Target, a HicA family toxin from a type II toxin-antitoxin system: MSYRDVARKLATLGCREVPRKGGGSHRKWLNPASGQSTVVPDWGSKDLKTGTVRGVVKQLGLSQIDFDAA

Starting antibody Fv: VH: QITLKESGPTLVKPTQTLTLTCTFSGFSVSAGGLLASWIRQPPGKALEWLALISAIDQKRNNPSLKSRLTVTKDTSKNQVVLTMTNMDPVDTATYYCARTTNSGYFDYWGQGTLVTVSS VL: DIQMTQSPSSLSTSVGDRVTITCRASQGISNYLAWYQQKPGKAPKLLIYEASKLQSGVASRFSGSGSGTDFTFTISSLQPEDVATYFCQQDLTGLSTFGQGTKLEIK

The predicted pose of the binder on its target:
């Protein structure tokens, strides 16, 4: 699952990317419902590691079941 | 057809606790992506967001009121409940419940209920 | 706390006129801004979300623009049924704040 795939699912679940100044391959995402945020690696078309994706879901306070279904 | 309706007392005395209930029809309070919020509007004044609850019981309160507010969900009755402690005349307002899905913009509102706080 | 400053506070104009209302955020909110219409005794109605997107079922004479801190709401040709108070709302983090409103009347 690439960054684009993760970002689409996060947006479907009501999360949003918060713009940041500065470089790097990481994008900041926020879940308004929980107030929690995390960074998500943007490696283009390369798949993110399963553990990284699970960590993002947990750090945003999302349901893994809802994320997988999105 | 999605509707929301507030219910509860219209008059409370200072120091009393207000409990308001929002009943959803046509949409489940457990549906994925649900955010329900309570919002109030004092007469002639701006809207003030109070609290939210998600389908998975995540909750946030307005920081200026957070110790006074409790929001809960009753899935069996398809309801969201606001409790606000230590009411004061400055809390006189129309209280709305509202729904968002995935965005934080309130696309459905209840009709509102005026709560007057007076001796 | 993100403050929303709305201008003007009231406006009186004629049917068919172009109406412009502005909101300024005290800090950058990207495009996380909405516009609402509220008629006396009624709940607010969502018109515009994500600064510029028209809500389903809303007339095309309503539009919004802007990003960052400065946002504009426009009614291209005012109709009699548009008499209302208009509010902006920011929701950058889920802790929503609202503008004080613009009361729109017809001359």
């Amino acid at each position: 699952m690439s960054y684009r795939d993760v970002a689409r699912k996060l947006a479907t679940l009501g999360c949003r990317e918060v713009p940041r100044k500065g470089g790097g391959s990481h994008r900041k995402w926020l879940n308004p419902a929980s107030g929690q945020s995390t960074v998500v690696p943007d490696w283009g078309s390369k798949d993110l590691k399963t553990g990284t994706v699970r960590g993002v879901v947990k750090q945003l306070g999302l349901s893994q079941i809802d994320f997988d279904a999105a | 057809q999605i509707t929301l309706k507030e219910s509860g007392p219209t008059l409370v005395k200072p120091t009393q606790t207000l409990t308001l209930t929002c009943t959803f029809s046509g949409f489940s309070v457990s549906a994925g992506g649900l955010l329900a919020s309570w919002i109030r509007q004092p007469p002639g004044k701006a809207l003030e967001w109070l609290a939210l609850i998600s389908a998975i019981d995540q909750k946030r309160n307005n920081p200026s009121l957070k110790s006074r507010l409790t929001v809960t969900k009753d899935t069996s009755k398809n309801q969201v409940v606001l409790t606000m402690t230590n009411m004061d005349p400055v809390d006189t307002a129309t209280y709305y419940c509202a729904r968002t899905t995935n965005s934080g913009y309130f696309d459905y509102w209840g009709q509102g209920t005026l709560v007057t706080v007076s001796s | 706390d993100i403050q929303m400053t709305q201008s003007p506070s009231s406006l009186s104009t004629s049917v068919g006129d172009r109406v412009t209302i502005t909101c300024r955020a005290s800090q950058g909110i990207s495009n996380y801004l909405a516009w609402y219409q509220q008629k006396p005794g009624k709940a607010p109605k969502l018109l515009i979300y994500e600064a510029s997107k028209l809500q389903s079922g809303v007339a095309s004479r309503f539009s919004g623009s802007g990003s960052g801190t400065d946002f504009t709401f426009t009614i291209s040709s005012l109709q009699p049924e548009d008499v209302a108070t208009y509010f902006c709302q920011q929701d950058l983090t889920g802790l929503s704040t609202f503008g004080q409103g613009t009361k729109l009347e017809i001359k």

The starting site ran from the end of a target helix (T12, L13) through the loop carrying R16, and took in strand residue L30, the P32–G35 turn and the backbone of G61. Binder residues here always carry VH or VL, so any unlabelled residue is the target's. Numbering is sequential along each chain, not by an antibody scheme.

VL D91 formed a salt bridge with R16, VL Y32 lay against that same arginine, and VL T93 touched L30. VH N102 and VH S103 hydrogen-bonded to T12 and R16 respectively, while VH L35, VH L52, VH Q58 and VH R60 gathered around the turn. Every structure and binding effect described here was predicted by computation, not measured.

The VH G104→F substitution was predicted to be neutral for affinity. This CDR-H3 glycine had only grazed R16. A phenyl ring can stack on an arginine, but the mutant could not be placed reliably on the target, so there was no evidence that this one did. The starting design remained the current lead.

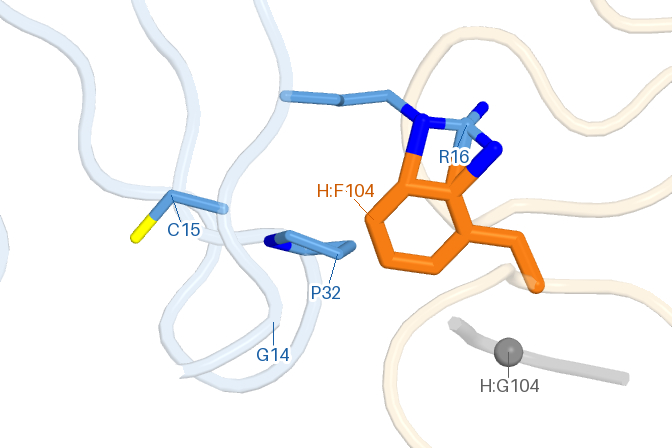
VH G104→F with target G14, C15, R16 and P32; in the close-ups the old side chain is gray, the new one orange and target residues blue. Dashes in these pictures mark polar contacts in a single prediction; the text goes by what most predictions agree on, which may be fewer bonds.

In the modelling, VL L92→Y appeared to compromise binding. The CDR-L3 leucine had made light contact with R16 and L30. Tyrosine is longer, more rigid and polar at its tip, and it may not have fitted these surroundings, though no trustworthy pose emerged to confirm that. The mutation was not kept.

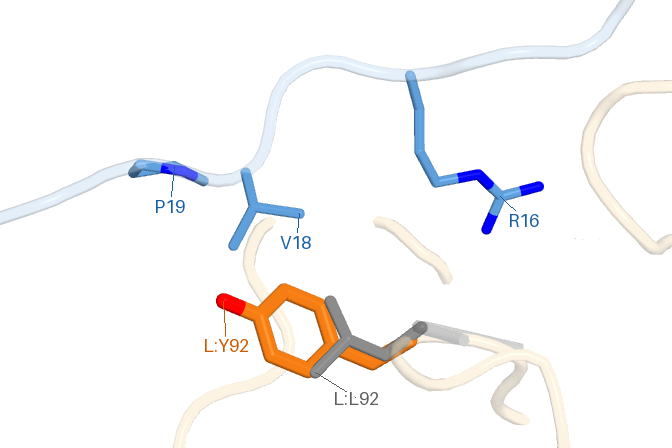
VL L92→Y laid onto the earlier pose, with target R16, V18 and P19.

The sequence containing VL G94→L was predicted to bind more loosely and was dropped. The glycine, also in CDR-L3, had just brushed P32, and the mutant's placement was uncertain. Leucine may have crowded the target's turn, or the CDR may have needed the backbone freedom of glycine.

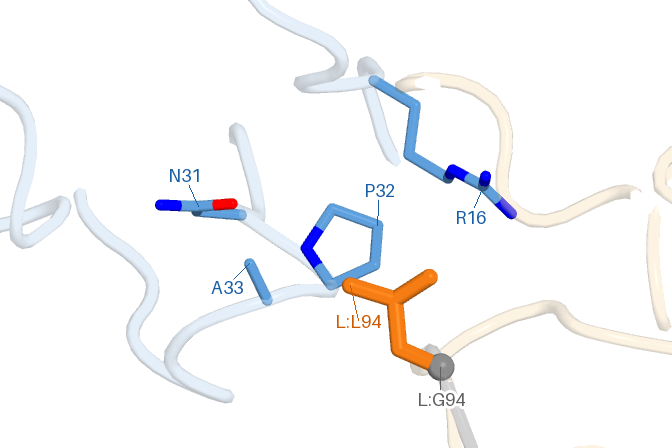
VL G94→L laid onto the earlier pose, with target R16, N31, P32 and A33.

For VH Q58→H + VH K59→V + VL S30→M, the computed call was that binding went down. In CDR-H2, VH Q58 had rested on S34 and hydrogen-bonded to the G61 backbone, whereas VH K59 only skimmed A33, as VL S30 in CDR-L1 did P19. Losing the glutamine's amide was a plausible cost, but with three changes and no dependable pose, none could be singled out. All were discarded.

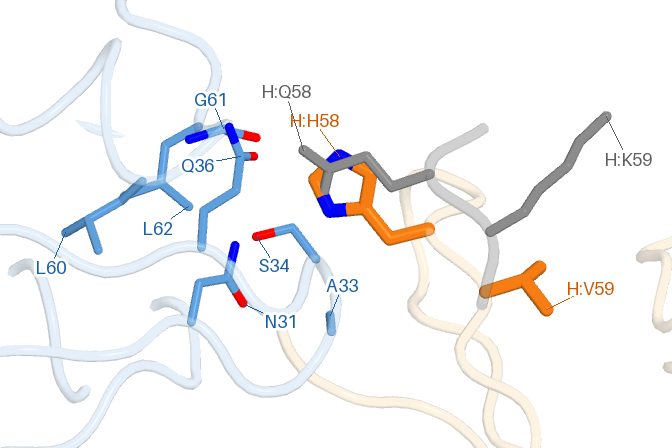
VH Q58→H + VH K59→V, with target residues including N31, A33, S34 and G61.

The VH S54→Y form was predicted to perform worse than the current lead. This small CDR-H2 residue had sat at the fringe of A33, which VH L35, VH L52 and VH R60 already surrounded. The mutant had no clear pose, and one reading is that there was no room for a ring. Serine stayed.

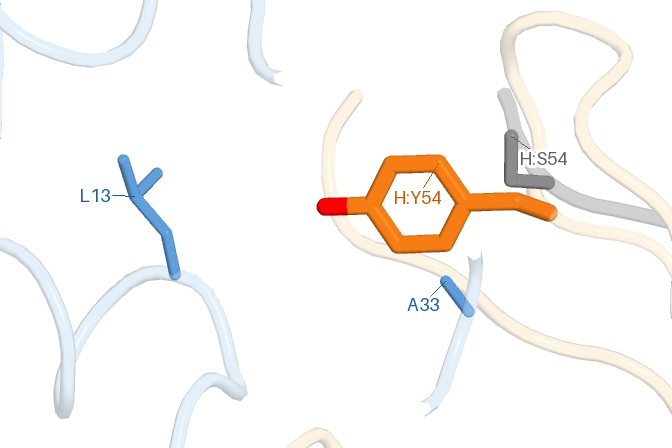
VH S54→Y with target L13 and A33.

The VL D91→A substitution reduced predicted affinity. This CDR-L3 aspartate had held R16 through both a salt bridge and a hydrogen bond from its own backbone. Alanine keeps the backbone but has no charge to offer, and the mutant did not dock convincingly. That suggested the charge pair helped anchor the complex, and the aspartate was retained.

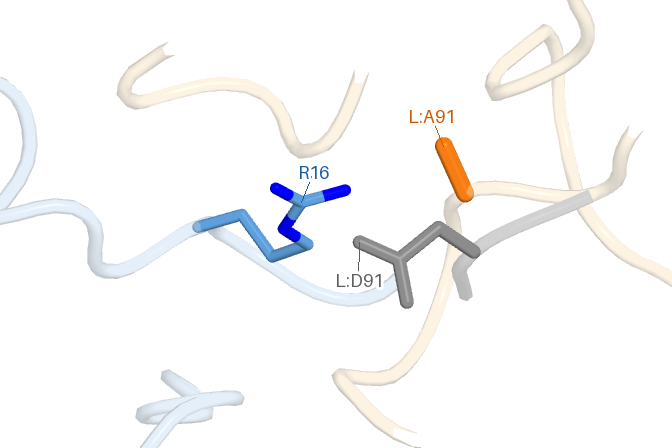
VL D91→A with target R16.

As computed, VH L35→D appeared to weaken binding and was rejected. The CDR-H1 leucine had packed against A33, a simple nonpolar contact. No reliable geometry came back for the aspartate, but a carboxylate there would probably have had to shed water with only a methyl group as a partner.

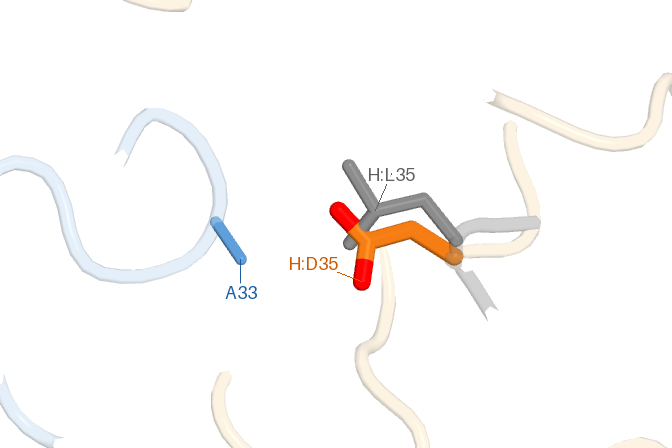
VH L35→D laid onto the earlier pose, with target A33.

The sequence containing VL S30→Y bound more tightly in the prediction and became the current lead. The serine had grazed P19, yet the tyrosine made no consistent target contact. Instead, the pose shifted. VH G33 gained a backbone-to-backbone hydrogen bond with T12, VH I56 met L13, and VH L35 moved from A33 to P32, while VH Q58 and VH R60 lost their packing on S34. The gain may have come from this new seating against the helix, although the contacts did not reveal how the tyrosine brought it about.

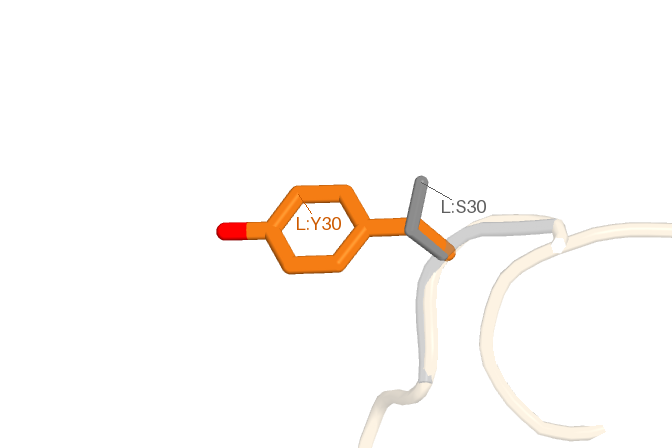
VL S30→Y, with the old binder laid onto the new pose and no target residue near enough to draw.

The call for VH R60→Y was that predicted binding fell sharply. The CDR-H2 arginine had hydrogen-bonded to the P32 backbone and lain against A33. A long, flexible donor suits an exposed carbonyl in a turn, and a stiff phenol probably could not reach it in the same way. The mutant gave no credible pose, and arginine stayed.

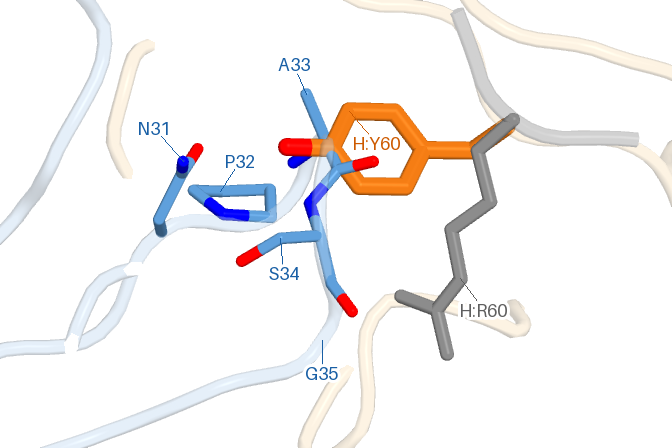
VH R60→Y laid onto the earlier pose, with target N31 through G35.

The VL N31→R form was modelled as on a par with the current lead. The CDR-L1 asparagine had scarcely reached P19, and the arginine found no lasting partner. Neighbouring VL Y32 picked up a hydrogen bond to the E17 backbone, with no evident net benefit. The mutation was not carried forward.

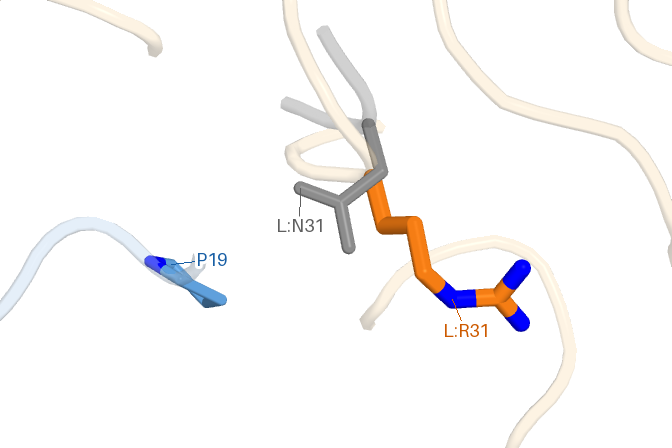
VL N31→R with target P19.

The VH I56→L substitution lowered predicted affinity. The CDR-H2 isoleucine had packed on helix residues L13 and D66, whereas leucine only skimmed S63 and D66. The pose moved, costing the VH G33 bond to T12 and the packing of VH L35 on P32 and VL Y32 on V18. New contacts from VH L34 to A33, VH R60 to G35 and VH N102 to the T12 backbone apparently did not compensate. Since the two side chains are isomers, the position of the branch seemed to matter, and isoleucine was kept.

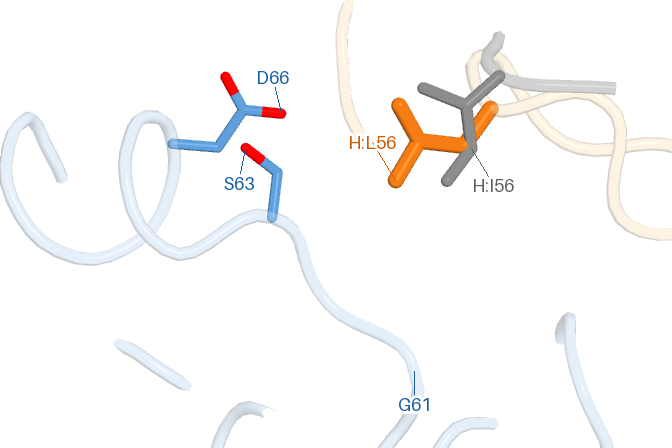
VH I56→L, with the old binder laid onto the new pose beside target G61, S63 and D66.

In the modelling, VH G32→V + VH L35→V + VH Q58→I appeared to compromise binding severely. VH G32 had lain close to T12, and VH L35 had packed on P32. VH Q58 by then touched A33 and hydrogen-bonded to both N31 and the G61 backbone, bonds that an isoleucine side chain cannot make. The valines may also have distorted CDR-H1, but the pose was unresolved and the effects could not be separated. None was kept.

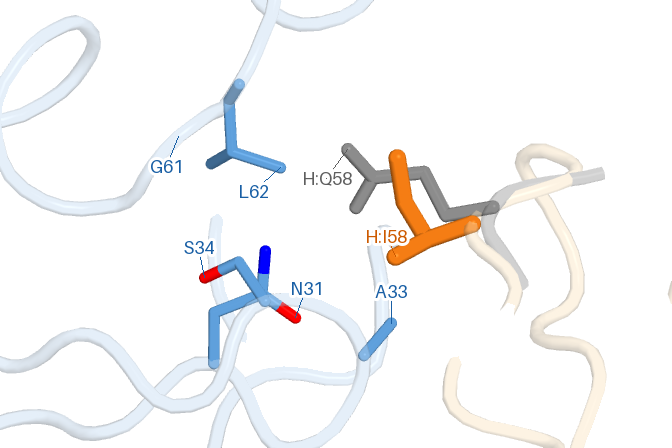
VH Q58→I laid onto the earlier pose, with target N31, A33, S34, G61 and L62.

The sequence containing VH S103→K was predicted to bind more tightly and took over as the current lead. Serine and lysine alike made only glancing contact with R16 from CDR-H3. Elsewhere, VL Y32 gained the hydrogen bond to the E17 backbone and VH L35 came off P32. That same bond had appeared in the neutral VL N31→R mutant, so the contacts left this gain unexplained.

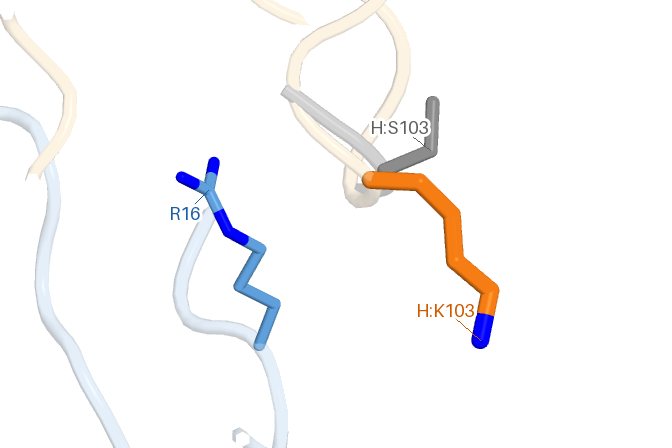
VH S103→K with target R16.

For VL I29→V + VL Y32→F + VL L92→Y, the computed call was that binding went up, and all three were carried forward. Where leucine had been marginal, VL Y92 packed on V18, hydrogen-bonded to K28 and bonded to R16 through its backbone. VL F32 gave up the bond to E17 but covered R16 as well as V18 and P19, and VL Y30 gained packing on V18. VL V29, like the isoleucine before it, had no stable target contact.

Three aromatic rings now lay along the nonpolar V18–P19 stretch, a chemically sensible match. VL L92→Y alone had hurt predicted binding in the starting design, so its effect may have depended on the shifted pose or on its new neighbours. No single mutation could be given the credit.

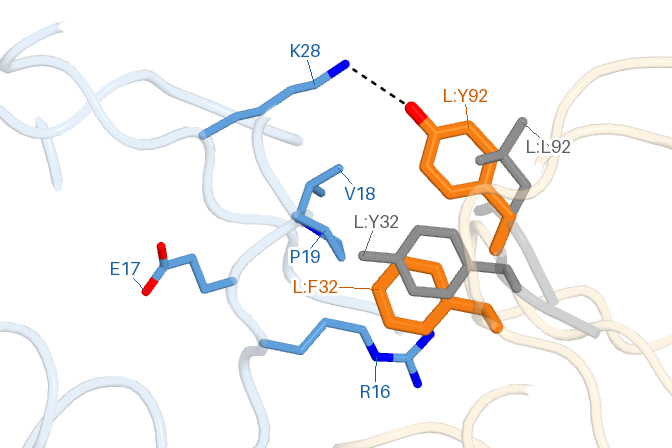
VL Y32→F + VL L92→Y with target R16, E17, V18, P19 and K28.

The VH L34→I form was predicted to perform about as well as the current lead and was not adopted. Neither side chain held a contact with the target from this CDR-H1 position, which probably explained the tolerance. VH N102 gained some packing on C15, to little apparent effect.

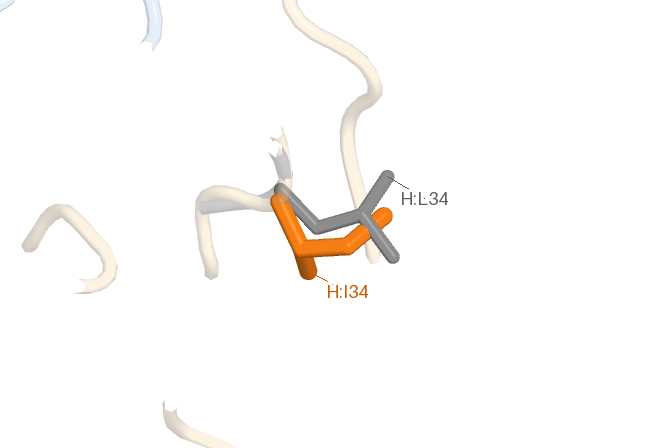
VH L34→I, with no target residue near enough to draw.

The VH I56→S + VH K103→W + VL Y30→W substitutions greatly reduced predicted affinity. Serine removed most of the side chain that had packed on L13 and D66. One tryptophan replaced a lysine at the edge of R16, and the other enlarged a ring already seated on V18 and P19. Lost packing and added crowding were both possible, but there was no reliable pose to decide between them. The set was dropped.

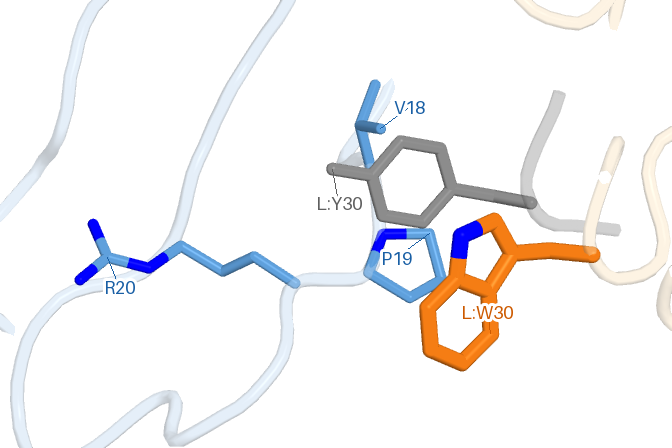
VL Y30→W with target V18, P19 and R20.

As computed, VH N102→E appeared to damage binding badly. The CDR-H3 asparagine had packed on G14, hydrogen-bonded to the C15 backbone and used its own backbone to bond to R16. Glutamate kept the G14 and R16 contacts but lost the bond to C15. The likely trouble was a longer, charged side chain, unable to donate a hydrogen bond, pressed against the target's main chain. Asparagine stayed.

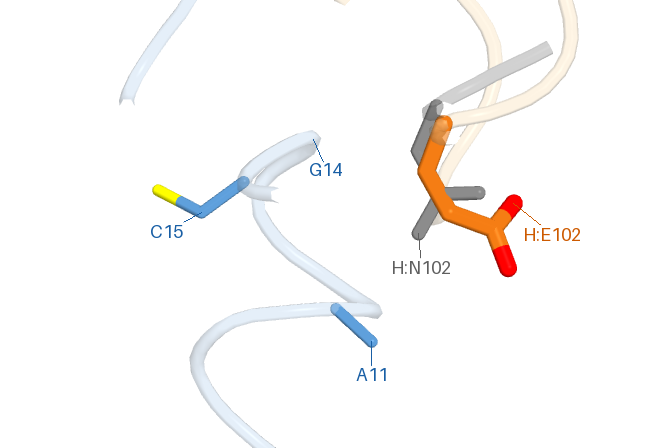
VH N102→E with target A11, G14 and C15.

The sequence containing VH T100→Q was predicted to bind more tightly and became the current lead. Neither threonine nor glutamine made a persistent target contact, so the interface offered no direct explanation. An effect on the shape of CDR-H3 was possible, but that is only a guess.

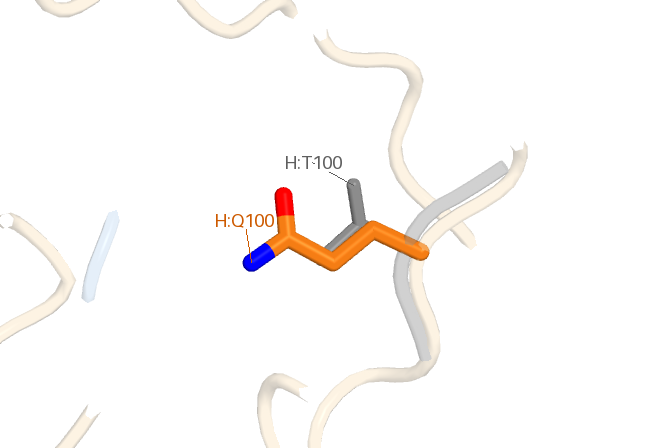
VH T100→Q, with no target residue near enough to draw.

That mutant was the best design overall, with far better predicted binding than the start and a confidently modelled interface. It carried VH T100→Q + VH S103→K + VL I29→V + VL S30→Y + VL Y32→F + VL L92→Y.

Final sequence: VH: QITLKESGPTLVKPTQTLTLTCTFSGFSVSAGGLLASWIRQPPGKALEWLALISAIDQKRNNPSLKSRLTVTKDTSKNQVVLTMTNMDPVDTATYYCARQTNKGYFDYWGQGTLVTVSS VL: DIQMTQSPSSLSTSVGDRVTITCRASQGVYNFLAWYQQKPGKAPKLLIYEASKLQSGVASRFSGSGSGTDFTFTISSLQPEDVATYFCQQDYTGLSTFGQGTKLEIK

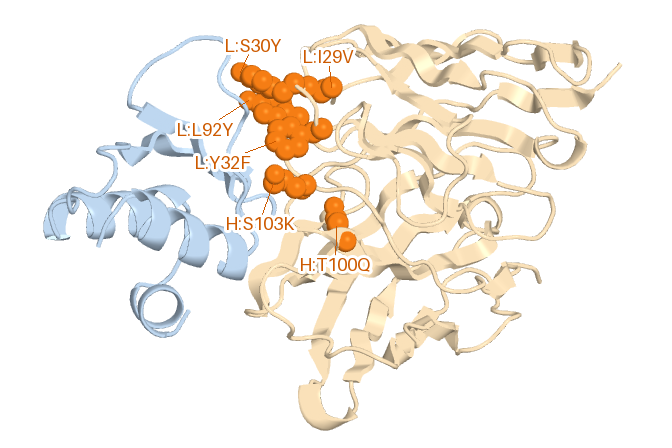
The whole final complex, with the target pale blue, the binder pale orange and side chains that differ from the start as orange spheres.

Taken together, the predictions favored a binder that gripped the target's G14–P19 loop from both chains. That meant an acidic side chain at VL 91 for R16, a short neutral amide at VH 102 for the C15 backbone, and aromatic rings at VL 30, VL 32 and VL 92 around V18 and P19, with the last also hydrogen-bonding to K28. Tyrosine at VL 92 was favored only in company with other changes. Lysine at VH 103 and glutamine at VH 100 were preferred too, for reasons the contacts did not show.

Across the rest of the site, the favored design had the VH G33 backbone bonded to T12, a β-branched isoleucine at VH 56 against L13 and D66, and VH L52 on A33. Long hydrogen-bond donors, VH Q58 and VH R60, served N31 and the backbones of G61 and P32. The predictions argued against removing the charge at VL 91, placing acids at VH 35 or VH 102, swapping VH R60 for a ring, adding bulk at VH 54 or VL 94, and even trading VH I56 for leucine.